The site on bacteriohemerythrin, an oxygen-binding iron protein, posed a problem of mixed chemistry. Its largely helical surface set long, charged side chains among amides and aromatic rings, so an antibody had to satisfy polar groups while covering the nonpolar patches between them.

Target sequence: MQWTEEQYGTTVPKFDEEHKNLFRFVNQLHRSIVESKDRSIVKHNLDALVSYVVEHFRSEEEMMQSKGFEGYEAHKRSHDKFVETCANLQEQFAAGQDNITLETMQYIKNWLDSHIPNTDRQYGPFLAGG

Starting antibody Fv, heavy and light chains: VH: EVKLHQSGAELVNPGASVKISCKAPGYTFTEYVMEWVKQRPGHGLEWIGEIDPENGDTNYNEKFKDKATFTADTSSNTAYMQLSSLTSDDSAVYYCAKDVFQYWGQGTTVTVSS VL: DIELTQSPSSMYASLGERVTITCKASQDVYKFINWFQQKPGKSPKTLIYHSSNLADGVPSRFSGSGSGQDYSLIISSLEFEDMGIYYCLQMFYLPQTFGGGTKLELK

Numbering ran sequentially along each chain. Antibody residues are marked heavy or light, and all others belong to the target. The structures and binding changes described here were computational predictions, not experimental observations.

At the start, heavy E50 formed a salt bridge with R24, while heavy D52 and E54 paired with R31. The light chain covered a stretch including N21, F25, H44, A48, S51, Y52 and E55. Each design was built on the template, the best sequence so far, and compared with it.

## Design 1: light 92

The predicted effect of light F92P was a large decrease in binding. In CDR-L3, the phenylalanine had rested against F25, S51 and Y52, with its backbone hydrogen-bonded to N21. The variant had no reliable binding pose. Proline lacks both the aromatic ring and the backbone NH, and it constrains the loop, any of which could have mattered.

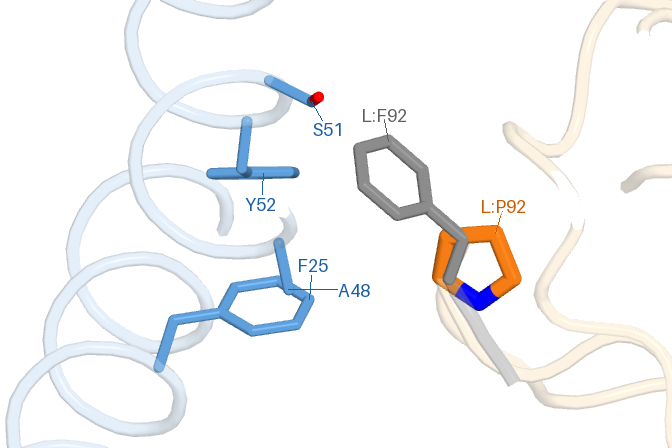
Light F92P is overlaid on the template's pose near F25, A48, S51 and Y52, with the old side chain gray, the new one orange and target residues blue. Dashes in these pictures mark polar contacts in a single prediction; some don't hold up in repeat predictions, and the text doesn't count them.

## Design 2: heavy 55 and light 94

When heavy N55K and light L94M entered the template, predicted binding declined sharply. Heavy N55 had only grazed M1 and Q2, whereas light L94 had packed against N21 and R24. The complex became uncertain, and the added charge could not be separated from the loss of leucine's branched shape.

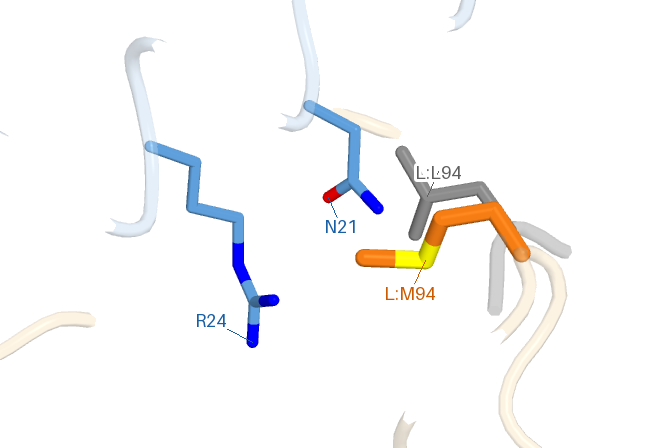
Light L94M is shown beside N21 and R24.

## Design 3: light 94

With the template as the baseline, light L94K alone greatly lowered predicted affinity. No dependable pose emerged. Leucine had offered N21 and R24 a compact nonpolar surface, which flexible lysine probably matched poorly, and its charge may also have repelled R24.

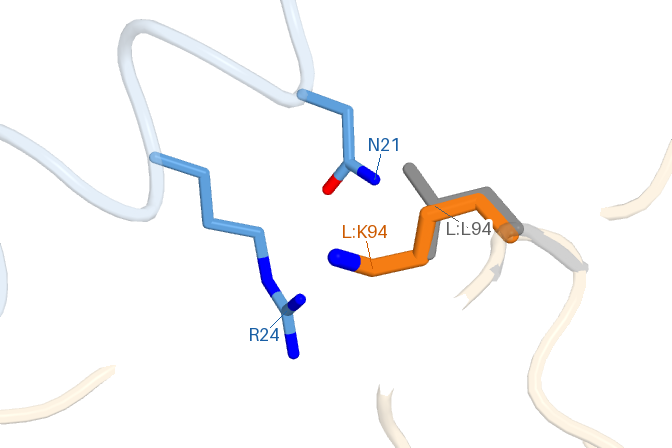
Light L94K is superimposed on the template's pose at N21 and R24.

## Design 4: light 92 and 94

For light F92L with light L94A, the computed change was a steep fall in binding. Both replacements stayed nonpolar but shrank the CDR-L3 surface facing N21, R24, F25 and Y52. The antibody could not be placed with confidence, suggesting that hydrophobicity without the right size was insufficient at one or both positions.

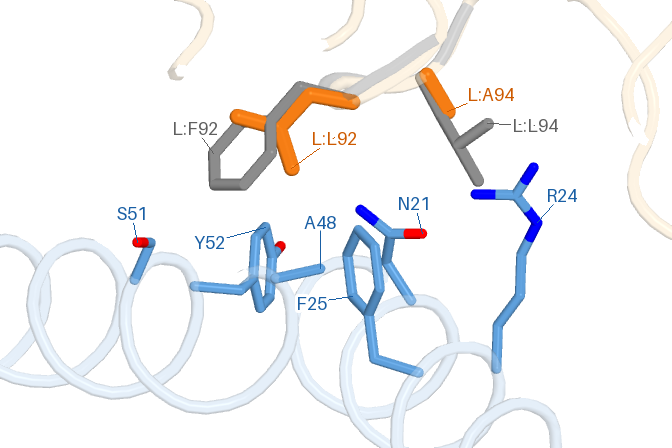
Light F92L and L94A are laid over the template's pose among N21, R24, F25 and Y52.

## Design 5: heavy 31, 53 and 57

Once heavy E31K, P53T and D57F were introduced, predicted binding improved. Heavy K31 in CDR-H1 kept the backbone hydrogen bond to R31, and the close approach of like charges between heavy E31 and E35 disappeared. In CDR-H2, heavy F57 gave up the aspartate's hydrogen bond to Q2 but lay against Q2, W3, K20 and F23. Heavy 53 made no lasting contact either way, and light F92 gained a contact with A48.

Reduced repulsion and broader aromatic packing were both plausible causes, though neither was isolated. All three replacements were carried forward.

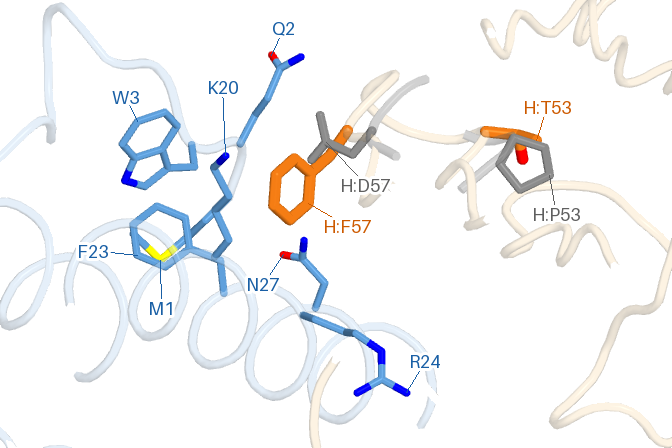
Heavy D57F and P53T are shown with nearby target residues including Q2, W3, K20 and F23.

## Design 6: heavy 50

Relative to the new template, heavy E50I cut predicted affinity severely. The CDR-H2 glutamate had formed a salt bridge with R24, and the variant gave no trustworthy complex. Isoleucine cannot compensate an arginine's charge, so that pairing was probably an anchor.

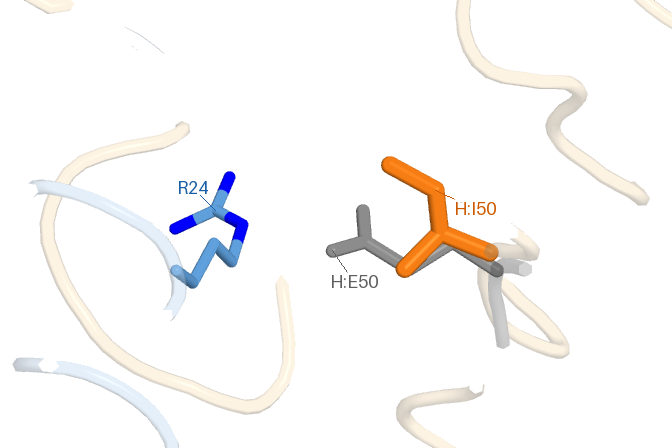
Heavy E50I is overlaid on the template's pose beside R24.

## Design 7: heavy 31 and 59

The modelled result of heavy K31N with heavy N59R was a large loss of binding. Heavy K31 had bonded to R31 through its backbone, which asparagine could in principle also do. Heavy N59 had brushed K20 and R24, so arginine there may have crowded positive charges together. With two replacements and no settled pose, this remained an inference.

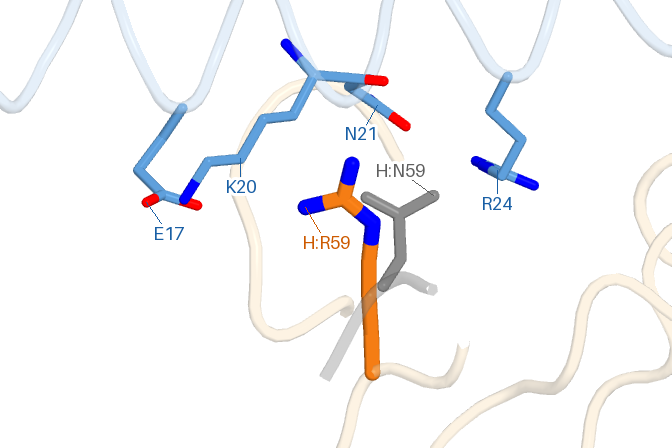
Heavy N59R is shown near E17, K20, N21 and R24.

## Design 8: heavy 55

When heavy N55D was placed in the template, predicted binding dropped steeply. The asparagine had made only glancing contact with M1, Q2 and N27, which did not explain why the pose became unreliable. Both charges had now fared badly here, although lysine had not been tested alone.

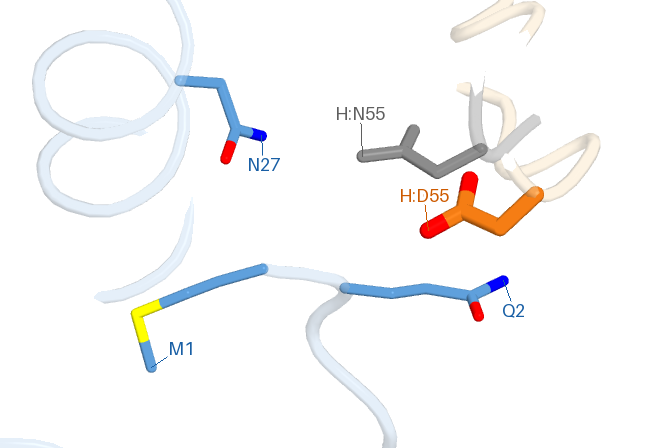
Heavy N55D is shown with M1, Q2 and N27.

## Design 9: heavy 31 and 57, light 93

Against the template, heavy K31L, heavy F57D and light Y93R together lowered expected affinity greatly, leaving no credible pose. They removed the rings that had packed on W3 and F23 (heavy F57) and on Y52 (light Y93), and changed the residue bonded to R31. The starting antibody had docked with heavy D57, so that reversion was unlikely to be the whole cause.

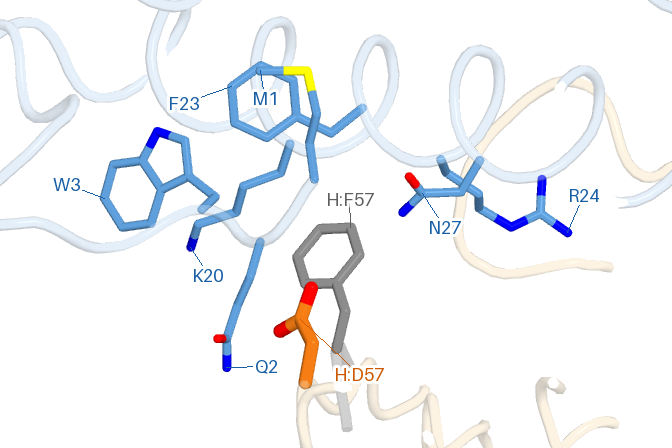
Heavy F57D is shown among Q2, W3, K20 and F23.

## Design 10: heavy 57 and 59

The predicted change for heavy F57Y with heavy N59Y was a decrease in binding. Heavy Y57 still packed on Q2 and W3 and gained a hydrogen bond to the W3 backbone, but lost K20 and F23. Heavy Y59 lay against K20 and R24, which asparagine had scarcely reached. The new contacts apparently did not repay the lost packing or the cost of fitting two neighbouring tyrosines.

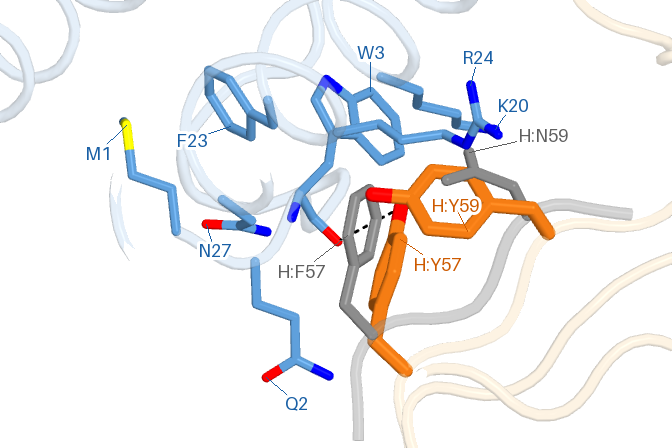
Heavy F57Y and N59Y are shown with Q2, W3, K20, F23 and R24.

## Design 11: light 30

When light Y30H was introduced, predicted binding held about steady. The CDR-L1 tyrosine had packed on S51 and E55 and hydrogen-bonded to E55, while histidine kept only the S51 contact. The bond to E55 therefore seemed dispensable, at least with a ring still present. The template retained tyrosine.

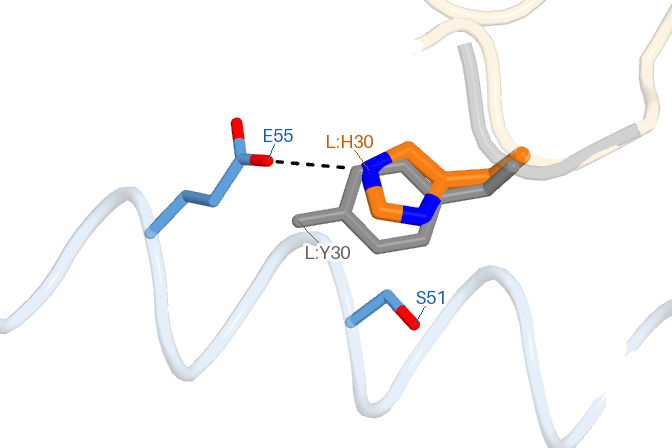
Light Y30H is shown beside S51 and E55.

## Design 12: heavy 52 and light 32

Compared with the template, heavy D52Y and light F32N raised predicted affinity. Heavy 52 traded its salt bridge with R31 for packing against N27. Light 32 in CDR-L1 did the converse, exchanging packing on H44 and A48 for a hydrogen bond to H44. Light F92 gained E55 and lost A48, and heavy F57 lost F23.

An exposed salt bridge can be worth little, and a small amide may suit a histidine's polar edge, but the credit could not be divided. Both replacements joined the template.

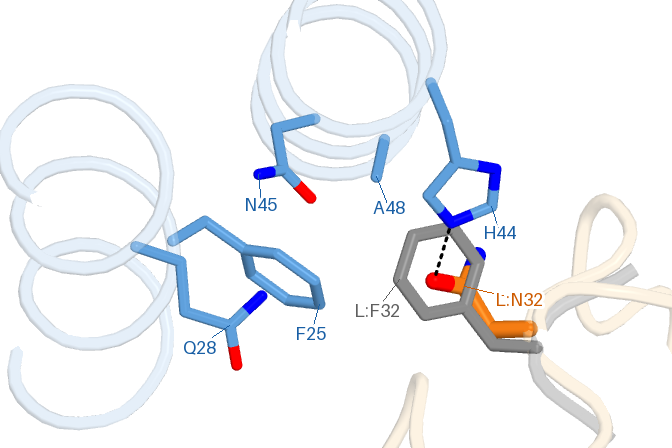
Light F32N is shown with F25, Q28, H44, N45 and A48.

## Design 13: heavy 57 and light 92

For heavy F57Y with light F92L, the prediction was a large decrease in binding, with no well-defined complex. Heavy F57 had lain on Q2 and W3, and light F92 across F25, S51, Y52 and E55. Heavy Y57 had permitted a pose in design 10, making the lost light-chain ring the likelier cause.

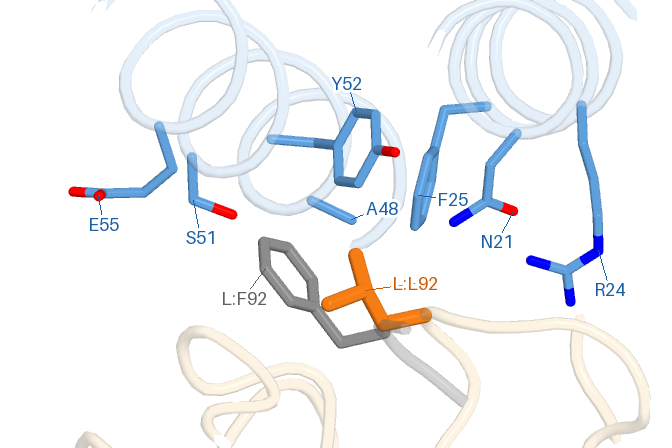
Light F92L is shown among N21, F25, S51, Y52 and E55.

## Design 14: heavy 52, light 30 and 92

With heavy Y52R, light Y30R and light F92Y introduced, modelled binding declined sharply and the pose was uncertain. The arginines displaced rings that had packed on N27 and on S51 and E55, and heavy R52 may have repelled R31. Light Y92 added a hydroxyl where phenylalanine had met F25 and Y52. No single cause could be assigned.

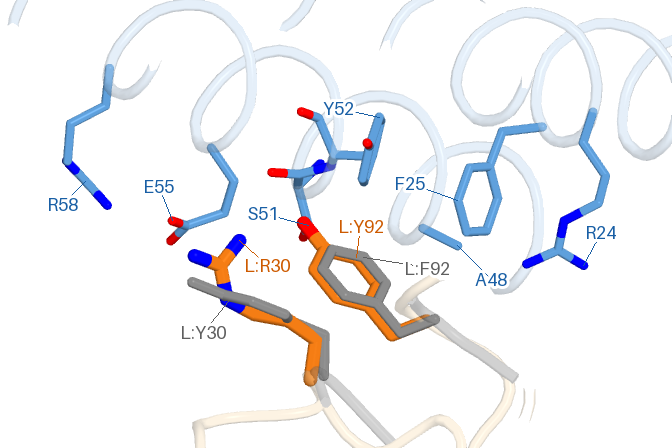
Light F92Y and Y30R are superimposed on the template's pose near F25, S51, Y52, E55 and R58.

## Design 15: heavy 29, light 49 and 92

Taking the template as the baseline, heavy F29Y, light Y49F and light F92H greatly reduced predicted affinity. No convincing pose remained. Heavy F29 had lacked steady target contact, and the framework residue light Y49 had only skimmed I41. Suspicion thus fell on light H92, a smaller, more polar ring for the F25 and Y52 patch, although the others could have altered loop support.

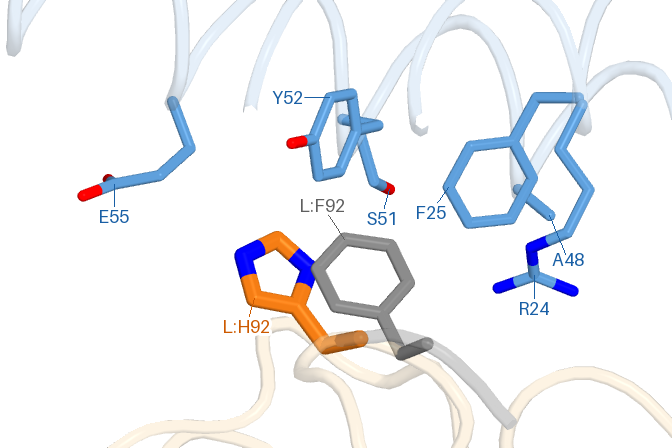
Light F92H is shown with F25, S51, Y52 and E55.

## Design 16: light 96

The computed effect of light Q96L was an increase in binding. Both glutamine and leucine made only marginal contact with R24, so the contacts did not explain the gain. This CDR-L3 position usually lies near the junction of the two chains, where leucine may have steadied the loops. It was carried forward.

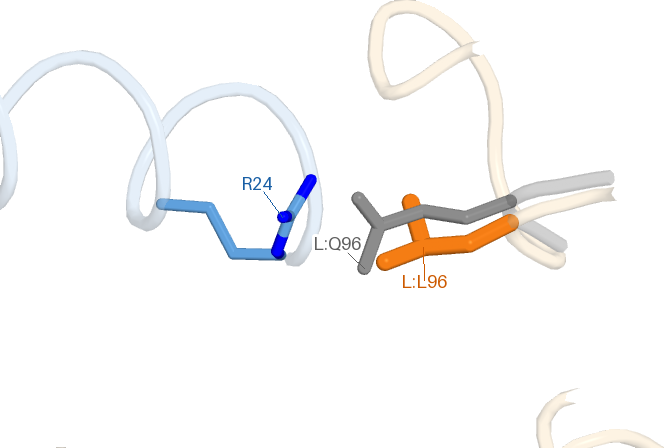
Light Q96L is shown near R24.

## Design 17: light 30 and 96

When light Y30A and L96F went into the template, predicted binding fell steeply and no secure pose was found. Alanine removed the ring covering S51 and E55, a more drastic change than histidine had been. Phenylalanine added bulk where leucine had just reached R24. Either could have been responsible.

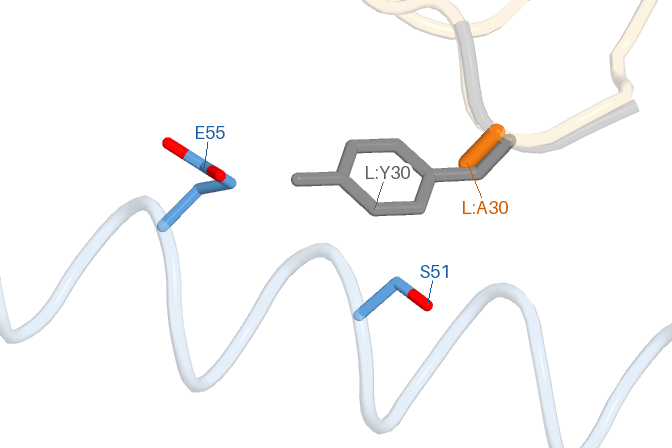
Light Y30A is overlaid on the template's pose at S51 and E55.

## The resulting antibody

Design 16 was the best overall, with a confidently modelled interface and far better predicted binding than the start. It carried heavy E31K, D52Y, P53T and D57F, and light F32N and Q96L.

Its sequence: VH: EVKLHQSGAELVNPGASVKISCKAPGYTFTKYVMEWVKQRPGHGLEWIGEIYTENGFTNYNEKFKDKATFTADTSSNTAYMQLSSLTSDDSAVYYCAKDVFQYWGQGTTVTVSS VL: DIELTQSPSSMYASLGERVTITCKASQDVYKNINWFQQKPGKSPKTLIYHSSNLADGVPSRFSGSGSGQDYSLIISSLEFEDMGIYYCLQMFYLPLTFGGGTKLELK

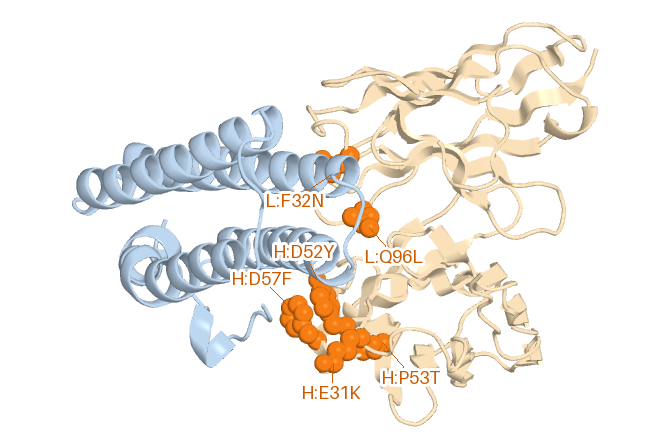
The final complex is shown with the target pale blue, the antibody pale orange and the side chains that differ from the start as orange spheres.

## What the target wanted

The predictions favored an acidic heavy E50 paired with R24, and a CDR-L3 that presented phenylalanine at light 92 to F25, S51, Y52 and E55, with its backbone bonded to N21. Light L94 packed on N21 and R24, and light Y93 on Y52. Every design altering light 92 or 94 fared far worse, though only F92P and L94K were tested alone.

Around this core, the predictions favored heavy F57 against Q2, W3 and K20, heavy Y52 against N27, a small amide at light 32 bonding to H44, and lysine at heavy 31, all of which arrived in combinations. Leucine at light 96 helped by itself, and light 30 accepted either tyrosine or histidine over S51.

They argued against removing the partner of R24, shrinking the CDR-L3 contact residues, or charging heavy N55. Positive side chains near R24 also appeared best avoided, and an extra hydrogen bond was no guarantee of stronger predicted binding.